The starting design was an antibody Fv that sat across helices and loops of a Bacteroidales thioredoxin.

Target: MAKVITDSSFTSELNENKVMVVEIGAPGCGPCKALSKTLEEIEPSFAEKVAFFNGDMGSGDVDDLCMEYRVMSAPTLLFFKDGELSEKMTGAVKKEQIEQKLNSLIG

Starting design: VH: EVQLVESGGGLVKPGGSLKLSCAASGFTFSDYRMSWVRQTPEKRLEWVAMITKYRGLTYYPDSVKGRFTISRDNAKNTLYLQMSSLRSEDTAMYYCARGSKKRPNDYWGQGTLVTVSA VL: DIQMTQSPASQSASLGESVTITCLASQTVYTLLAWYQQKPGKSPQLLIYAADELDDGVPSRFSGSGSGTKFSFKISSLQAEDFVSYYCQQTLIFPYTFGGGTKLEIK

Predicted structure:
């Protein structure tokens, strides 16, 4: 299970993790549930080098995050390396796309 | 008890400026997103400014962008709206509102009236 | 911006009747929709958040439903104090736009 991220924890997690992925979802979002399952399948293979987080546009405290990175829909994946945004993916994202991006960031 | 008290409204000519204040009490002000929402004479509700709690990011609709500036002073538990280049269509009751994780505007002040008229 | 179309603009009803107010969003807002009550001379008060969750202290005669683009707000067994104005608001992305309002009047 990915850890929850909020605006209060974002800066410290960004500083502590060389590579991290943030999924931003919304309540009642079917595609968000599907993407979360995909990320749960991927996480064990990358857990030593990649931190996985989720945030929620409805009940989560992610206003700063969403405004800064222009998150306008759910689901959205944000990929960070060395404290900088490397990629933003929206909508139905395939497992292979995520794995390819993660491999490029760790390697 | 949560309280939000707006002040600074009044009559101003087109092109003029006003600064609104909102004094907050009864809650930890720095833990909340804050917004200004206005209600026109036609009773339409319009969001006009928002400031986030941790990084102080600000957001404005195009109708006021460049003319209005929201700010907060967490030490004084006060929210501000600096309005400039005022137009007649800015005439409205201006409400201070706080937002929480689940409830985007769960408490509103009583409002302060701004009238822009020649 | 997400446009919110609220109908009807006004509605007449008698004590004890039920009424339904509708909001349509120009794109999906998932379940991120709020309903407000506004009494004359007062600021809006939150009644419902997340489409169907009653705020604390709100009487059970108020209810909300819907997801995606179509949302309904219902008052069962109308009381005298209910003949005021009501607004919806999408709460997915900035600006958090409001519906045009519904004034409920006693017959």
């Amino acid at each position: 299970m990915a850890k929850v991220i909020t605006d209060s924890s974002f800066t410290s997690e960004l500083n502590e993790n060389k590579v991290m992925v943030v999924e931003i979802g919304a309540p009642g979002c079917g595609p968000c549930k599907a993407l979360s399952k995909t990320l749960e399948e991927i996480e064990p293979s990358f857990a030593e080098k990649v931190a996985f987080f989720n945030g929620d546009m409805g009940s989560g405290d992610v206003d700063d995050l969403c405004m800064e990175y222009r998150v306008m829909s759910a689901p959205t994946l944000l990929f960070f390396k060395d404290g900088e945004l490397s990629e933003k993916m929206t909508g139905a994202v395939k497992k292979e796309q995520i794995e390819q991006k993660l491999n490029s960031l760790i390697g | 008890e949560v309280q939000l008290v707006e002040s600074g409204g009044g009559l101003v000519k087109p092109g003029g400026s006003l600064k609104l204040s909102c004094a907050a009490s009864g809650f930890t002000f720095s833990d909340y997103r804050m917004s200004w929402v206005r209600q026109t004479p036609e009773k339409r509700l319009e969001w006009v400014a928002m400031i986030t709690k941790y990084r102080g990011l600000t957001y404005y609709p195009d109708s006021v962008k460049g003319r209005f500036t929201i700010s907060r002073d967490n030490a004084k538990n006060t929210l501000y709206l600096q309005m400039s280049s005022l137009r007649s269509e800015d005439t409205a009751m201006y409400y201070c509102a706080r937002g929480s994780k689940k409830r985007p505007n769960d408490y509103w002040g009583q409002g302060t009236l701004v009238t822009v008229s020649a | 911006d997400i446009q919110m179309t609220q109908s009807p603009a006004s509605q007449s009803a008698s004590l004890g009747e039920s009424v339904t107010i509708t909001c349509l969003a120009s794109q999906t807002v998932y379940t991120l929709l709020a309903w407000y009550q506004q009494k004359p001379g007062k600021s809006p008060q939150l009644l419902i958040y997340a489409a169907d969750e009653l705020d604390d202290g709100v009487p059970s005669r108020f209810s909300g439903s819907g997801s995606g683009t179509k949302f309904s707000f219902k008052i069962s067994s109308l009381q005298a104090e209910d003949f005021v104005s009501y607004y919806c608001q999408q709460t997915l992305i900035f600006p958090y736009t409001f519906g045009g309002g519904t004034k409920l009047e006693i017959k």

All structures and outcomes here are model predictions, not experimental results. Numbering is sequential along each chain. Binder residues are marked HC (heavy chain) or LC (light chain), and unmarked residues are the target's.

The HC met an acidic stretch, with HC R33, HC K53 and HC R55 forming salt bridges to D63, D61 and E68, respectively. LC CDR1 lay against the loops around P27, G58 and A74, while LC CDR3 touched M57, M67 and M72.

The LC F94→Y design's affinity was estimated to be close to that of the running best, the starting design, which was kept. Both rings rested on M67. The tyrosine design added a backbone hydrogen bond with R70, to no evident benefit.

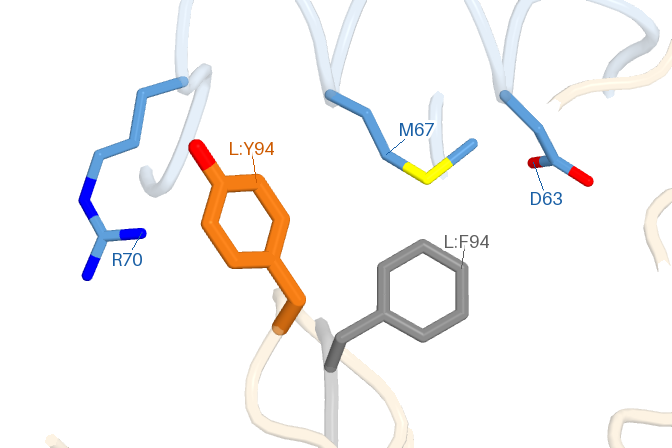
LC F94→Y near D63, M67 and R70, with the old side chain gray, the new one orange and target residues blue. Here and below, any dashes link polar atoms that lie close in one sampled model; the text goes by what most predictions agree on, which may be fewer bonds.

LC L32→R was predicted to bind less tightly than the running best. This CDR1 leucine had lain against P27 and G58. Arginine kept G58, hydrogen-bonded to the M57 backbone and paired with D63, while HC K101 gained contacts from S59 to D61. The new polar bonds may not have repaid the loss of nonpolar packing on P27.

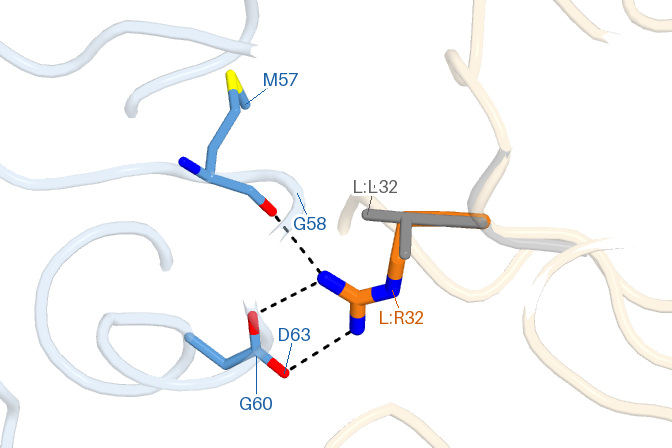
LC L32→R near M57, G58, G60 and D63, with the old binder laid onto the new pose.

Given HC Y54→G, the design was expected to fall short of the running best in binding. The CDR2 tyrosine had covered D7 and S8, whereas glycine made no lasting contact. A new salt bridge from HC R55 to D64 apparently could not replace the ring.

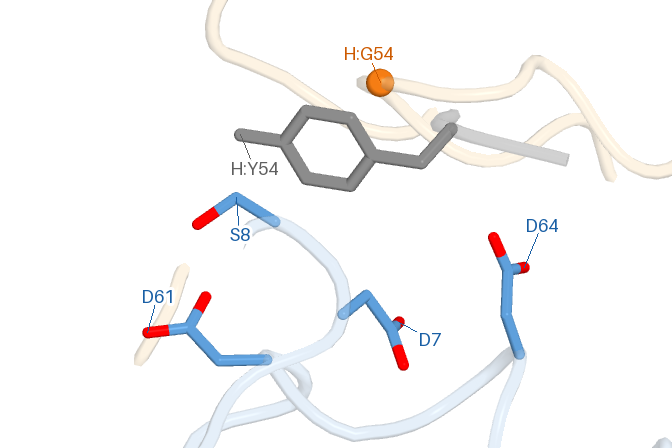
HC Y54→G near D7, S8, D61 and D64.

The affinity of LC F94→L was estimated to be higher than that of the running best, and the swap was carried forward. Leucine still met M67, though HC Y59 lost its packing there. Further off, LC Y30 gained G28 and LC T31 hydrogen-bonded to the P27 backbone. The smaller side chain may have let the LC settle more snugly.

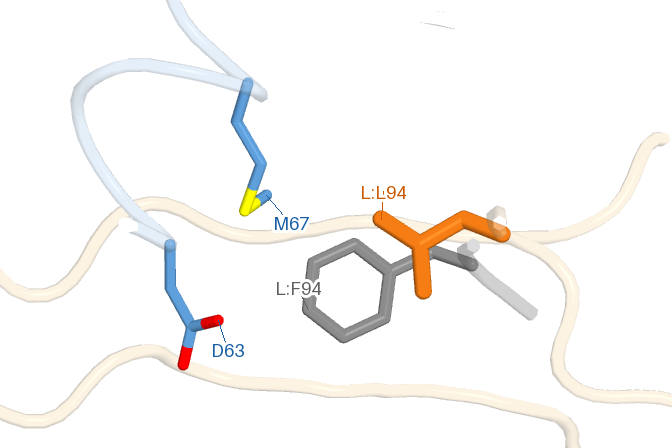
LC F94→L beside D63 and M67.

LC L92→H was modelled as binding less tightly than the running best. Either CDR3 residue touched M57, but the more polar histidine was probably a poorer partner for methionine. HC R103 also lost the contacts it had been making with M57 and G58, while HC K101 reached D61.

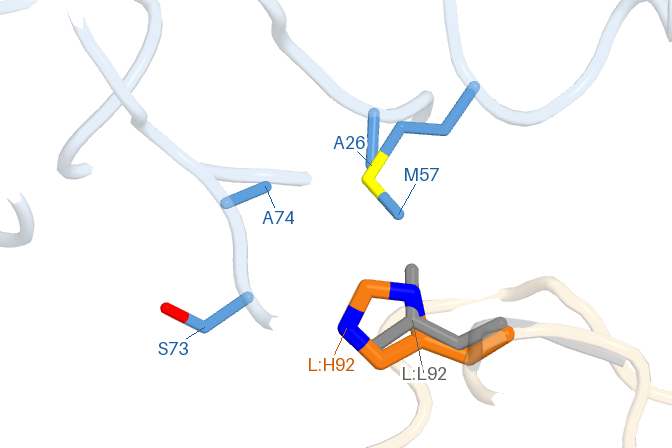
LC L92→H among A26, M57, S73 and A74.

With HC R33→G, the design was expected to roughly equal the running best in binding, and the swap was not kept. The CDR1 salt bridge to D63 vanished and the pose shifted. HC T52 lost its D63 contact and its hydrogen bond to D64, while HC K53 traded D61 for a salt bridge with D7 and a backbone hydrogen bond with D64. That rearrangement may have offset the losses.

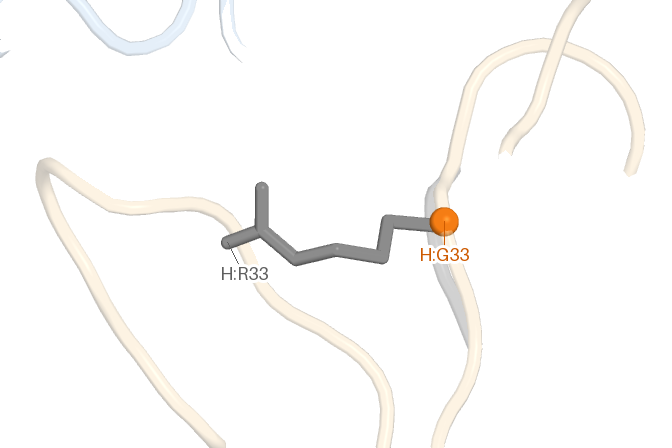
HC R33→G, with the old binder laid onto the new pose and no target residue near enough to draw.

For LC L94→P, estimated affinity was close to that of the running best, so leucine stayed. Proline gave up M67 and HC R103 left M57 and G58, but HC K101 formed a salt bridge with D61. Direct contact from this position seemed dispensable, perhaps because the new charge pair compensated.

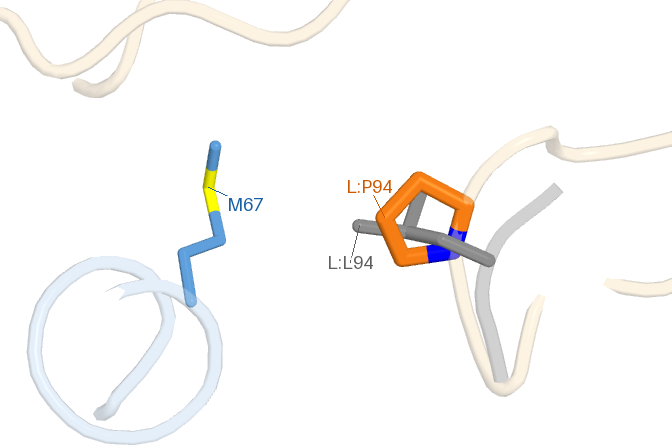
LC L94→P beside M67.

LC Y30→R was predicted to bind far less tightly than the running best. The CDR1 tyrosine had nestled against G28, C29 and A74 and hydrogen-bonded to the A74 backbone. The arginine design could not be placed reliably, so its contacts were unknown. A long, charged side chain plausibly suited this uncharged patch poorly.

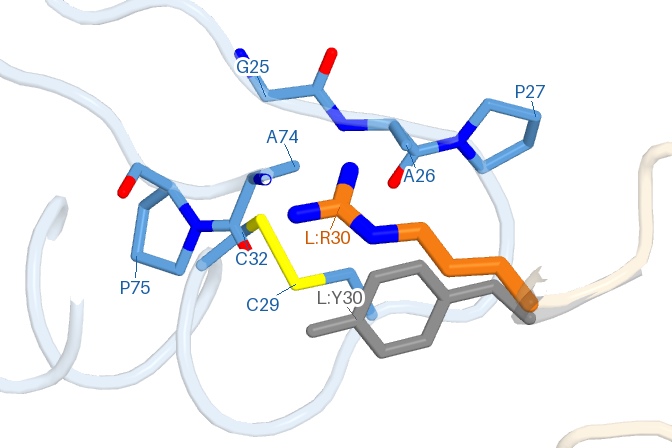
LC Y30→R laid onto the earlier design's pose, near A26, P27, C29, C32, A74 and P75.

Given LC Y30→D, binding was expected to fall far short of the running best. Again no dependable pose emerged. Aspartate lacks the ring that had covered G28, C29 and A74, and the two results together suggested that charge of either sign was unwelcome here.

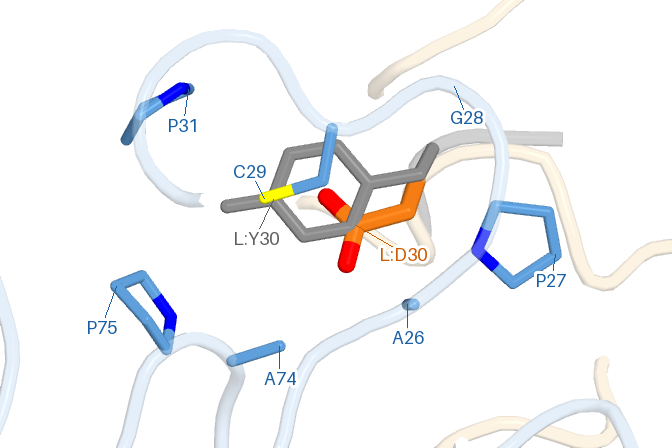
LC Y30→D near G28, C29, P31, A74 and P75.

The LC T31→P design's affinity was estimated to be much lower than that of the running best. Threonine had hydrogen-bonded to the P27 backbone, and with proline the binding pose was uncertain. Proline has no hydrogen-bond donor and restricts the backbone, so it may have both removed that bond and distorted CDR1.

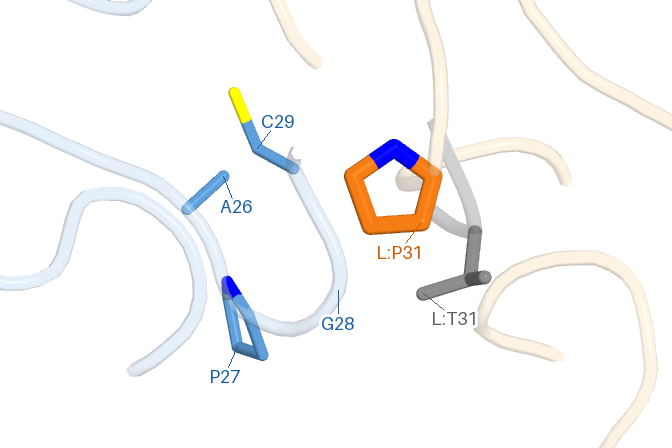
LC T31→P beside A26, P27, G28 and C29.

HC L57→V was computed to bind less tightly than the running best. The CDR2 leucine had leaned on D64 and M67, and valine touched both plus E68. HC R55, HC Y59 and HC K101 gained contacts, while HC R103 lost M57 and G58. These mixed changes did not clearly explain the decline.

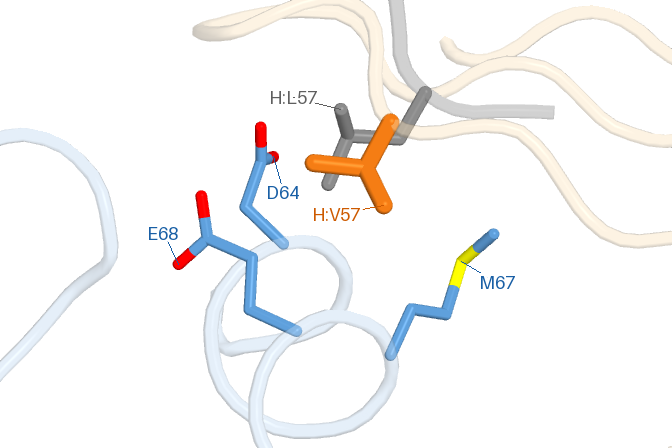
HC L57→V against D64, M67 and E68.

With HC T52→R, the design was expected to fall well short of the running best in binding. This CDR2 threonine had fitted against D63, D64 and M67 and hydrogen-bonded to D64. Arginine yielded no trustworthy pose. Despite the acidic surroundings, it was probably too large for so close a fit.

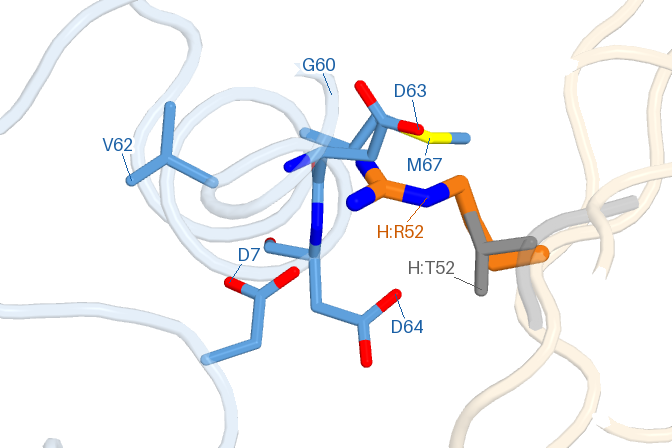
HC T52→R laid onto the earlier design's pose, near D7, G60, V62, D63, D64 and M67.

The affinity of HC Y59→L was estimated to be lower than that of the running best. Tyrosine and leucine both only grazed M67, so the contacts did not account for the result. The ring may have helped support CDR2 itself.

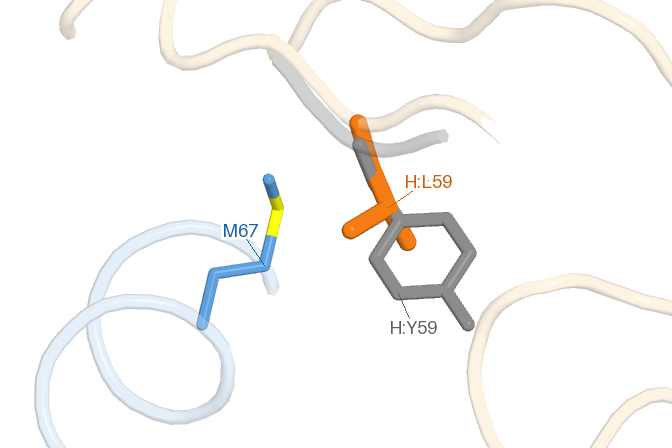
HC Y59→L beside M67.

LC Y30→V was predicted to bind more weakly than the running best. Valine retained C29 and A74 but lost G28 and the hydrogen bond to the A74 backbone. HC T52 also slipped off M67, and LC L32 off G58. The setback was milder than with the charged residues, suggesting that a small nonpolar group did part of tyrosine's job.

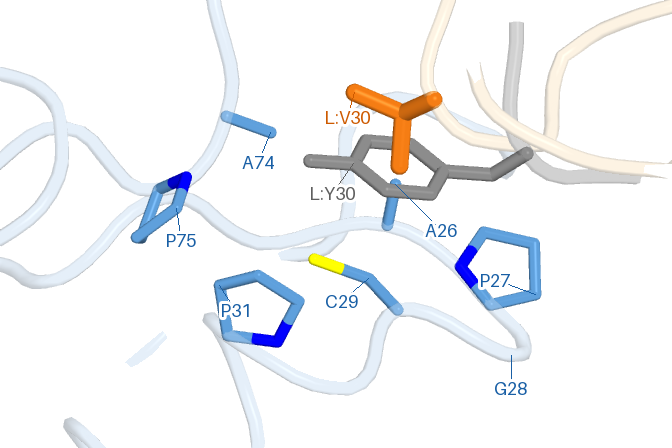
LC Y30→V near G28, C29, P31, A74 and P75.

Given LC T31→L, the design was expected to surpass the running best in binding, and the swap was carried forward alongside LC L94. Leucine bonded to P27 backbone to backbone, which needs no side-chain hydroxyl, and added packing against P27 and G28. That nonpolar cover probably supplied the gain. HC R103 lost M57 and G58 here too, so those contacts were apparently not essential.

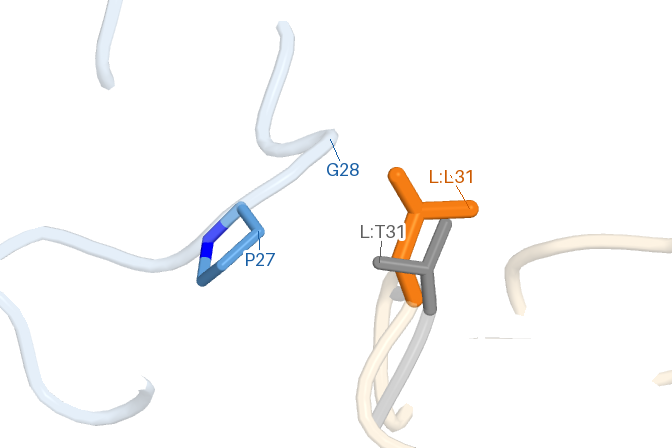
LC T31→L against P27 and G28.

For LC L92→F, estimated affinity was about level with the running best, and leucine was retained. Phenylalanine kept M57 and extended to A26, S73 and A74, but LC Y30 lost its packing on A74. The larger ring may have taken over its neighbor's surface for little net gain.

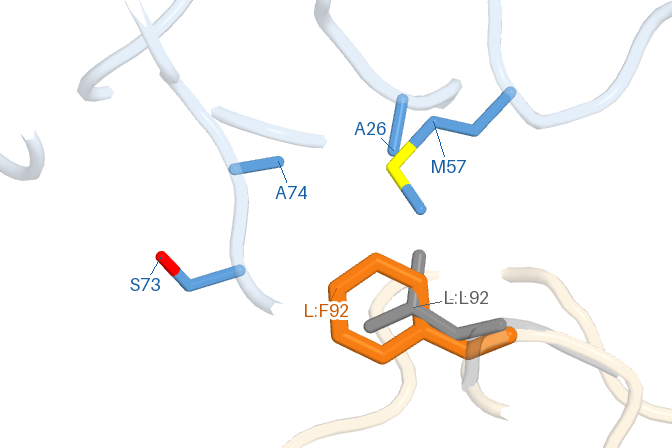
LC L92→F among A26, M57, S73 and A74.

LC T91→G was predicted to bind more tightly than the running best and was kept. Neither residue at this CDR3 position held a steady contact with the target. Instead, HC K53 gained a hydrogen bond to the G60 backbone, and HC K102 met P27 and bonded backbone to backbone with G58. The effect was presumably indirect, with the missing side chain giving the HC loops room to settle.

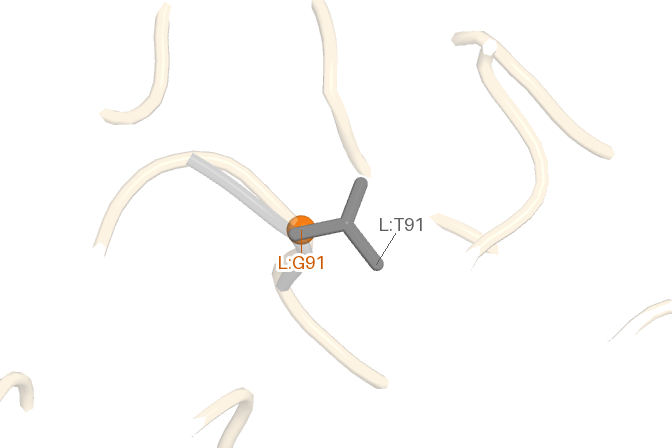
LC T91→G, with no target residue near enough to draw.

The overall best design was LC T31→L/T91→G/F94→L. It was predicted to bind far better than the start, with a confidently modelled interface.

Final design: VH: EVQLVESGGGLVKPGGSLKLSCAASGFTFSDYRMSWVRQTPEKRLEWVAMITKYRGLTYYPDSVKGRFTISRDNAKNTLYLQMSSLRSEDTAMYYCARGSKKRPNDYWGQGTLVTVSA VL: DIQMTQSPASQSASLGESVTITCLASQTVYLLLAWYQQKPGKSPQLLIYAADELDDGVPSRFSGSGSGTKFSFKISSLQAEDFVSYYCQQGLILPYTFGGGTKLEIK

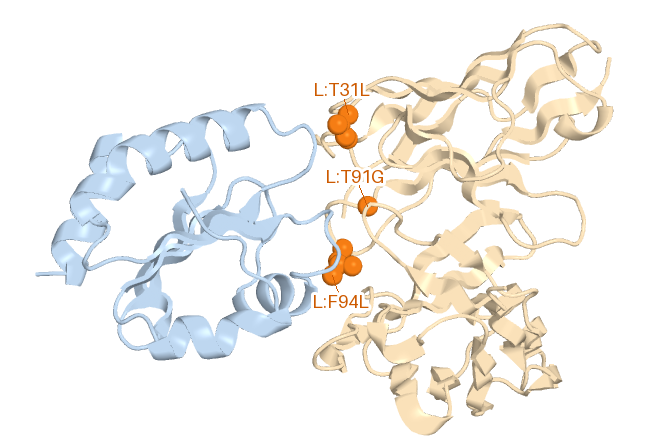
The whole final complex, with the target pale blue, the binder pale orange and the side chains of LC T31→L/T91→G/F94→L as orange spheres.

Against this target, the predictions favored uncharged packing and hydrogen bonds to the backbone around P27 to C29 and A74. That meant tyrosine at LC 30 and leucines at LC 31 and LC 32. The methionines suited nonpolar partners, with leucine or phenylalanine at LC 92 for M57 and leucine rather than an aromatic ring at LC 94 for M67, although proline there did about as well. Glycine was favored over threonine at LC 91, away from direct contact.

On the acidic side, the predictions favored a compact, hydrogen-bonding threonine at HC 52, tyrosines at HC 54 and HC 59, and leucine at HC 57. Basic residues paired with D61, D63 and E68, though HC R33 was replaceable. The changes most strongly disfavored were charge at LC 30, proline at LC 31 and a bulky arginine at HC 52. Trading nonpolar packing for an extra salt bridge brought no predicted gain.